# A nanobody against Floccifex acylphosphatase

The target is acylphosphatase from Floccifex: MFPFKKKKQEQIILNPEDKRFCFHFYGKVQGVGFRFVCSQYALQYHLTGWVCNEKDGSVILQIQGCVDKIQQLIQQLHKDTYIRIESYDFKEIPVVKESGFVAKY

The starting nanobody, numbered sequentially like the target, is: QVQLQESGGGLVQAGGSLRLSCAASGSISSIKIGGWYRQAPGKEREFVAAIFRNGNTDYADSVKGRFTISRDNAKNTVYLQMNSLKPEDTAVYYCAVPVGLYTDYIYWGQGTQVTVSS

Predicted complex (target, then binder):
Amino acid sequence: MFPFKKKKQEQIILNPEDKRFCFHFYGKVQGVGFRFVCSQYALQYHLTGWVCNEKDGSVILQIQGCVDKIQQLIQQLHKDTYIRIESYDFKEIPVVKESGFVAKY
Amino acid sequence: QVQLQESGGGLVQAGGSLRLSCAASGSISSIKIGGWYRQAPGKEREFVAAIFRNGNTDYADSVKGRFTISRDNAKNTVYLQMNSLKPEDTAVYYCAVPVGLYTDYIYWGQGTQVTVSS
């Protein structure tokens, strides 16, 4: 007798205090490790979302989780020697169920 | 706890090649992202290359086309293949393999020296 198992959906549980933001960064932000810094701290701080290089040389970051940890990630971007953020904007957007952090093309 | 050990550095003439390895050991299930930085004397640590969970890669402009990052999750190892080396590539190379700790500390390896003579 061969056991037959239905593939189960992963359950993603949101912390009720989590928030999500979309940042758009301008400056010397591509070719300088921006997406690695985002990914590294997202993993360390248990943040989810994605980061993507735009054709105009800017970077979009969507990041979700604890607001204090999101602020710390943004601080790490500003502290880097080679990343030069000349300006950025951001807005809060609705939280979504997701796991992990992705560096998109 | 995770340990990172870089190897593969050395002395090479300009135009030569080296392959760096960064082996992760300890309490690690798989490498999710990996990166290489370098630091020349008197300079700040500079981003070189990264490989992400989905296999995408990023490179510093100064190394694009000459360096290739890769990983082998069966060996928990990240590699940096460095071709067409220039004296400007002389530095200590550090790997970073973040492990999702609840700390603000970023773990760096001990570094491996790369010296490119003209």

Every structure and every change in binding described here comes from prediction, not experiment.

## The helix around target F36 and L43

The first candidate pairs F52Y in CDR2 with P98L in CDR3 and is expected to help binding. Binder Y52 keeps the phenylalanine's contacts with target R35, F36, S39 and A103 and adds a hydrogen bond to the F36 backbone. Leucine reaches target L43 and Q44, whereas proline lay against Q40. Either swap could be responsible, and both enter the current lead.

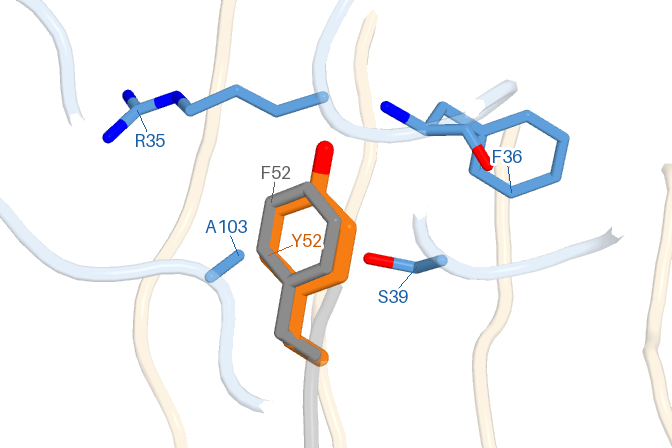
F52Y beside target R35, F36, S39 and A103, with the old side chain gray, the new one orange and target residues blue. Throughout, dashed lines are the polar contacts of just the one model drawn; the text counts only contacts that most of the models share.

K32D, in CDR1, is also expected to help. The lysine has no lasting contact and the aspartate only grazes target L43. Elsewhere, binder D61 gains a salt bridge to target K28, and the binder's E44 backbone bonds to target Y82. The charge reversal may therefore act indirectly, and it is kept.

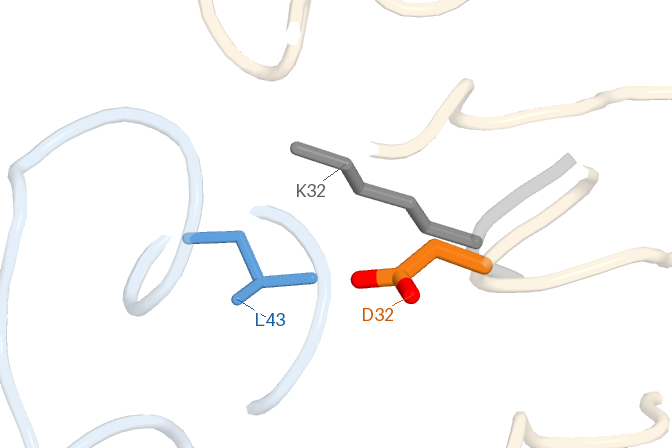
K32D near target L43.

## CDR2, CDR3 and the target's C-terminal tail

N56S, in CDR2, is expected to hurt. Like asparagine, serine bonds to the backbone of target A103 and rests against target Y105, so the contacts leave the setback unexplained. The current lead keeps N56.

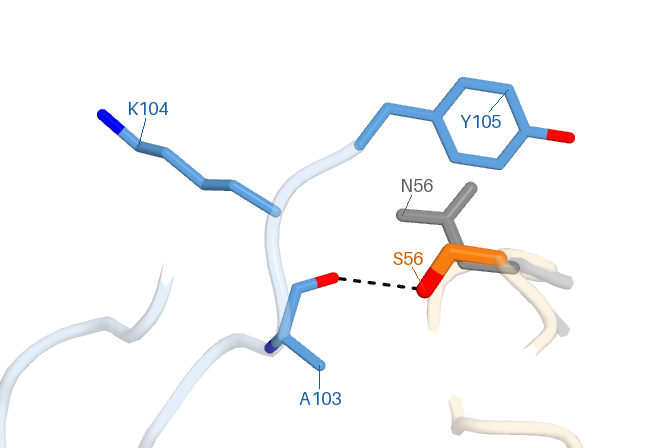
N56S beside target A103, K104 and Y105.

Combining N54D and N56S in CDR2 with D104N in CDR3 is expected to hurt badly. The nanobody shifts: its D54 bonds to the backbone of target Y105, its S56 trades target A103 for R35, and its N104 leaves target H46 for L43 and G100. Framework E44 loses its hold on target T81 and Y82, which suggests that the new bonds do not repay the displacement.

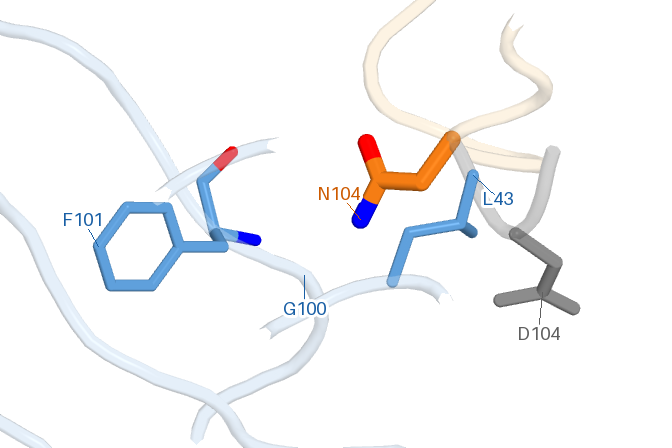
D104N near target L43, G100 and F101, with the old binder laid onto the new pose.

On its own, D104N is expected to make little difference. A hydrogen bond to target H46 gives way to contact with L43. This points to the CDR2 swaps as the likelier trouble in the previous candidate, and the current lead stays unchanged.

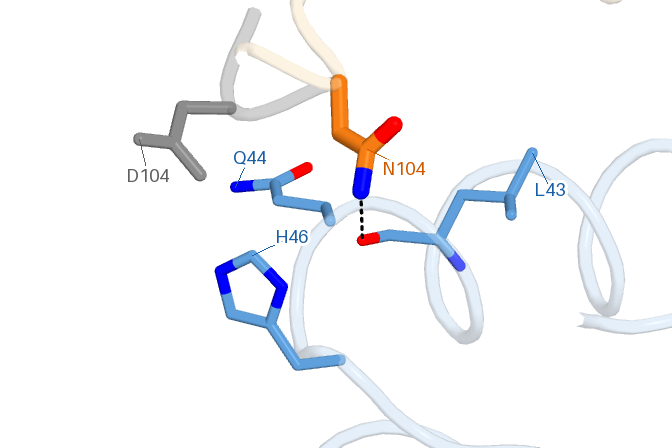
D104N beside target L43, Q44 and H46.

## Around target R35

The CDR2 swap D58Y is expected to hurt severely. The aspartate lies against target R35 and forms a salt bridge with it; with tyrosine, the nanobody cannot be placed reliably. Lost charge pairing is a plausible cause, perhaps compounded by the ring's bulk.

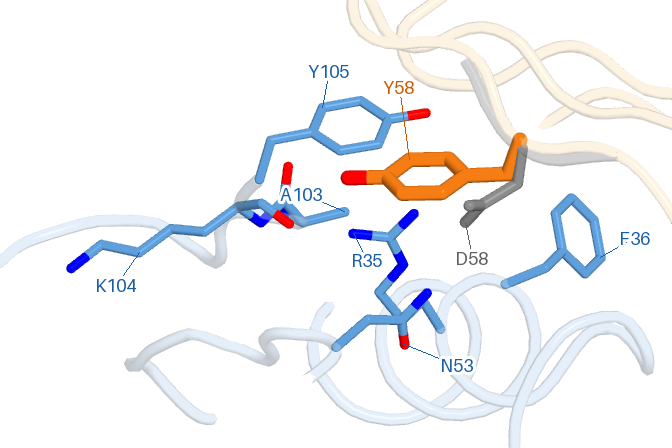
D58Y laid onto the earlier pose, among target R35, F36, N53, A103, K104 and Y105.

A candidate joining D58M to the CDR3 swaps A96L and L98I is likewise expected to hurt greatly. In the current lead, A96 skims target F36 and L98 meets target Q40 and L43, but the variant has no dependable pose to compare. Methionine cannot form the salt bridge, though the other swaps may share the blame.

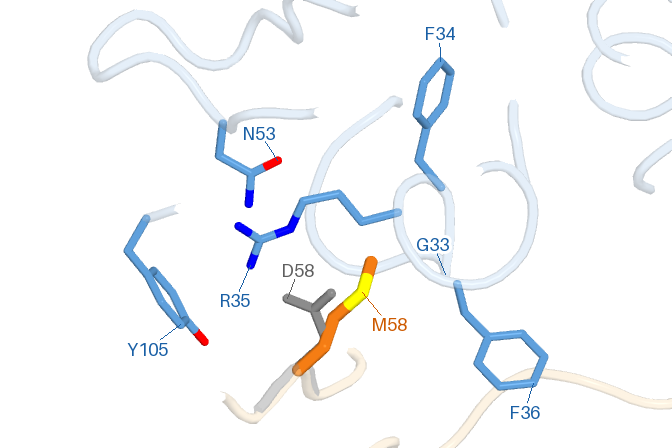
D58M laid onto the earlier pose, among target G33, F34, R35, F36, N53 and Y105.

## The binder's loops along the helix

G100R, in CDR3, is expected to help. Neither glycine nor arginine holds a consistent target contact here, so the interface offers no direct explanation. Replacing a flexible glycine might restrain the loop. R100 joins the current lead.

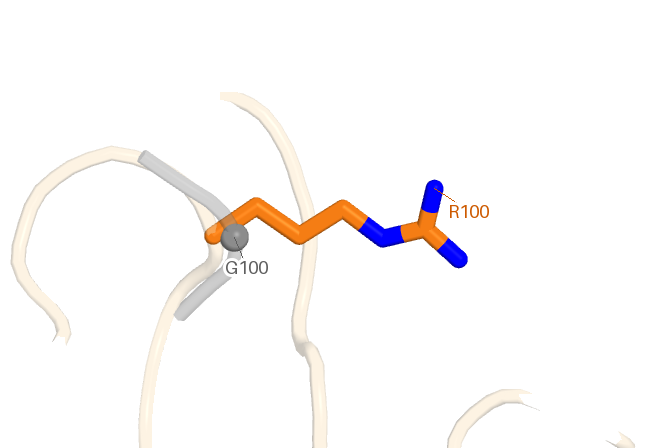
G100R, with no target residue near enough to be drawn.

Together, D32R in CDR1 and L98P and Y105P in CDR3 are expected to hurt considerably. Arginine gives up the aspartate's faint contact with target L43. Binder P98 meets target F36 and Q40 but lacks leucine's reach to L43, while binder P105 settles against target Q44. Binder I33 also loses target S39 and L43, so thinner coverage of the helix may be the cost.

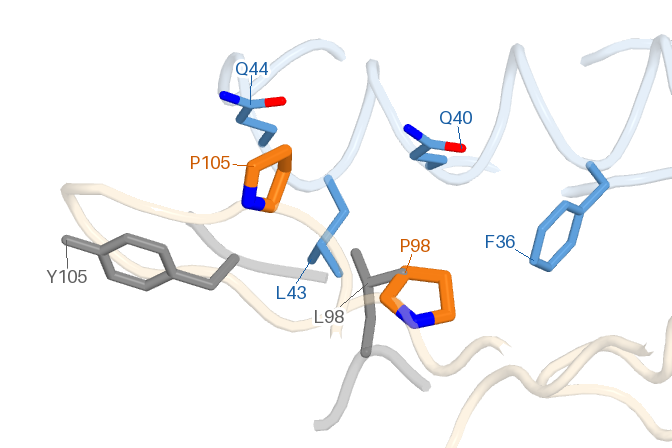
L98P and Y105P beside target F36, Q40, L43 and Q44.

Making Y52S, N54I and D58L at once in CDR2 is expected to hurt sharply. The original side chains bond to the backbones of target F36 and A103 and pair with R35. Their replacements lie against target F21, D89 and F90 in a different pose, probably because the groups that anchored the loop are gone.

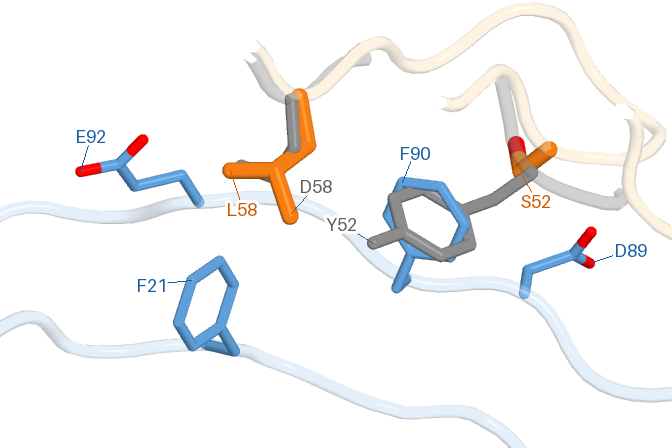
Y52S and D58L near target F21, D89, F90 and E92, with the old binder laid onto the new pose.

G34I in CDR1 with R53F in CDR2 is expected to hurt a great deal. Isoleucine, like glycine, only brushes target F36, and phenylalanine loses arginine's light touch on target L43. Binder Y52 also parts from target R35. The new hydrophobic groups gain no packing and may disturb their neighbors.

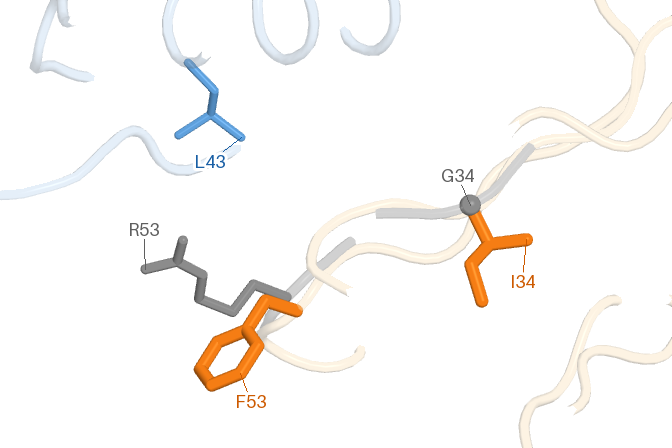
G34I and R53F near target L43.

The single CDR2 swap Y52H is expected to hurt heavily. Tyrosine spans target R35, F36, S39 and A103, whereas histidine yields no trustworthy pose. Since phenylalanine also spans these residues, the site seems to prefer a six-membered ring to a smaller, more polar one.

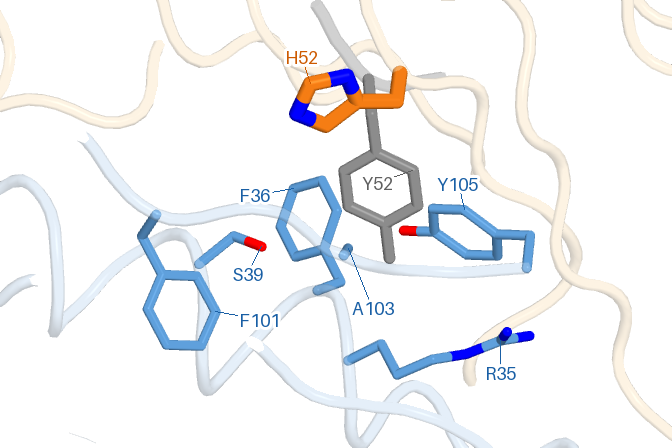
Y52H among target R35, F36, S39, F101, A103 and Y105.

A candidate carrying I33A in CDR1 with D104N and Y105P in CDR3 is expected to help. Alanine keeps target F36 but relinquishes S39 and L43, and binder N104 stays peripheral. Proline fits against target Q40, L43 and Q44, where tyrosine only skimmed Q44, and binder D58 gains a hydrogen bond to target N53.

The smaller alanine may let CDR3 sit closer to the helix. Still, D104N alone was neutral and Y105P appeared in an unfavorable candidate, so the credit belongs to the combination. All three swaps pass into the current lead.

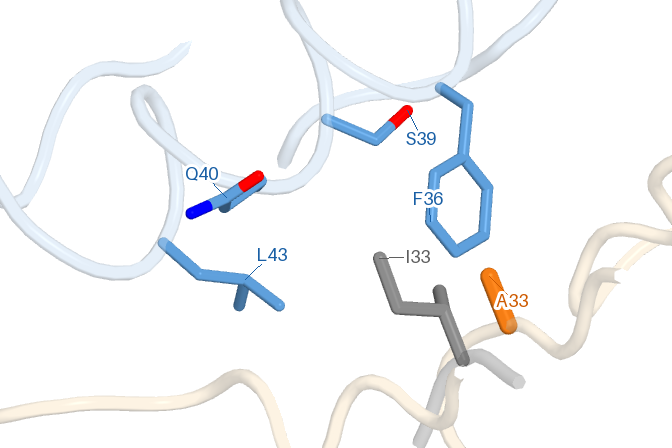
I33A beside target F36, S39, Q40 and L43.

## The tail backbone and the CDR3 face

In CDR2, the set N54H, N56Y and Y59L is expected to hurt. Both asparagines bond to the backbone of target A103, and binder N56 also bonds to that of target K104. Histidine makes no stable contact, tyrosine lies on target K104 and Y105 without those bonds, and binder position 59 still only grazes target G31. Ring packing appears to be a poor substitute for amides that pair with the backbone.

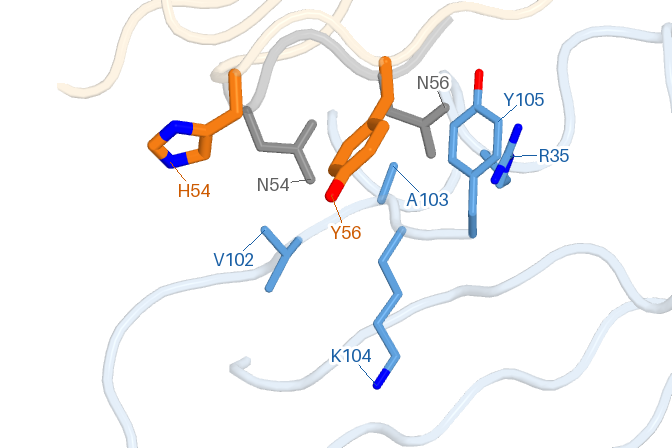
N56Y and N54H near target R35, V102, A103, K104 and Y105.

Y102S, in CDR3, is expected to leave binding much as it is. Neither side chain engages the target consistently, which fits a tolerant position. The current lead retains tyrosine.

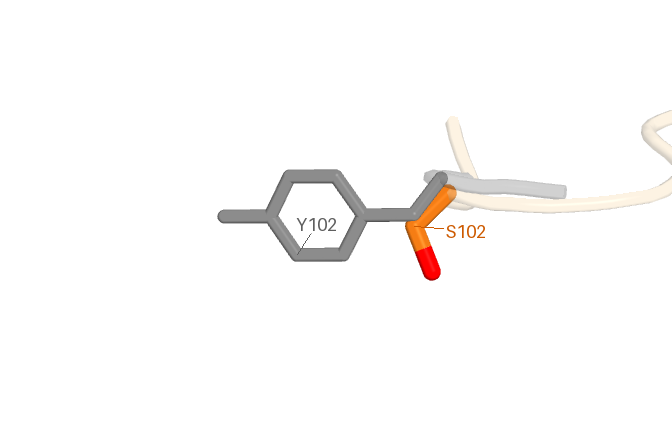
Y102S, with no target residue close enough to be shown.

The CDR3 swaps L98P, Y102R and I106L are expected to hurt substantially. The binder's R102 backbone gains a bond to target Q44, and binder L106 adds target F36 to the existing Q40 contact. However, proline loses leucine's contacts with target S39 and L43, and binder A33, E44 and F47 lose packing too. These losses seem to outweigh the additions.

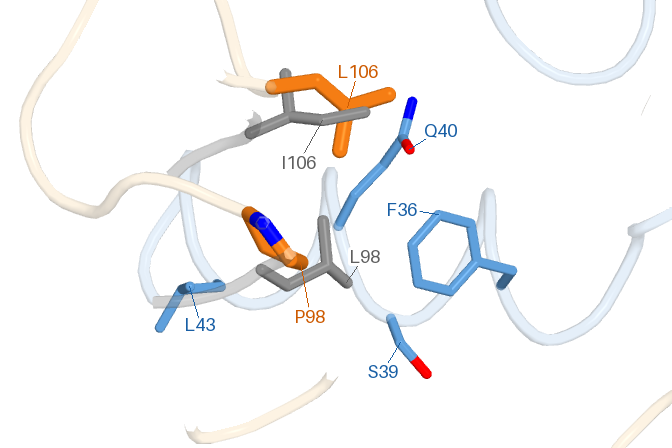
L98P and I106L beside target F36, S39, Q40 and L43.

With N56W in CDR2 and L98I and V99L in CDR3, the candidate is expected to hurt binding. Tryptophan stays against target Y105 but forfeits the asparagine's hydrogen bonds. Isoleucine, branched nearer the backbone than leucine, keeps target F36, S39 and Q40 but misses L43, which binder position 99 hardly reaches with either side chain. Either loss could matter, and the swaps are dropped.

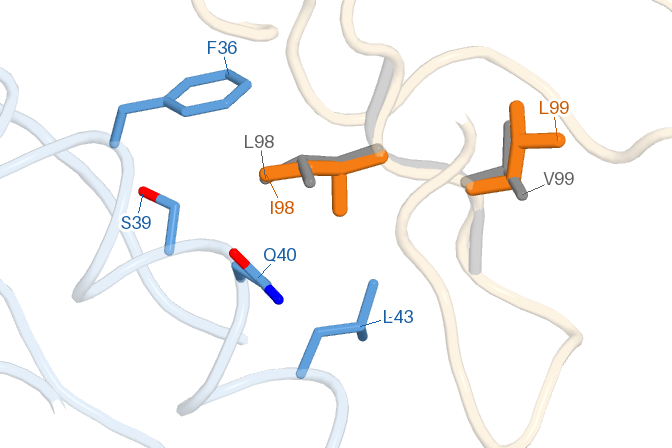
L98I and V99L beside target F36, S39, Q40 and L43.

## The whole interface

The best design carries K32D, I33A, F52Y, P98L, G100R, D104N and Y105P. Its interface is modelled with confidence, and it is predicted to bind far better than the starting nanobody.

Its sequence is: QVQLQESGGGLVQAGGSLRLSCAASGSISSIDAGGWYRQAPGKEREFVAAIYRNGNTDYADSVKGRFTISRDNAKNTVYLQMNSLKPEDTAVYYCAVLVRLYTNPIYWGQGTQVTVSS

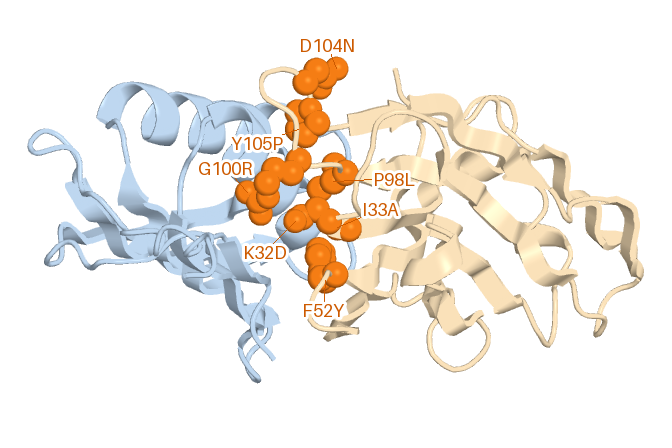
The final complex, with the target pale blue, the binder pale orange and side chains that differ from the start as orange spheres.

The predictions favor a binder that surrounds target F36 and covers the helix out to L43. Tyrosine at binder position 52 offers both a ring and a hydrogen bond, and leucine at 98 provides reach, accompanied by a small A33 and a compact P105. Framework Y37 adds to the packing on target F36, while binder F47, E44 and E46 hold the target loops around G31 and Y82.

On the polar side, they favor an acidic D58 in the binder opposite target R35, and asparagines at binder positions 54 and 56 to bond with the tail's backbone. Binder D32 and R100 are also preferred, for less evident reasons, while positions 102 and 104 tolerate some change.

The binder swaps to avoid are uncharged replacements for D58, histidine at 52 and serine at 56. On the weaker evidence of combined swaps, the predictions also disfavor replacing N54, putting large rings at 56, using proline or isoleucine at 98, and adding hydrophobic groups at 34 and 53.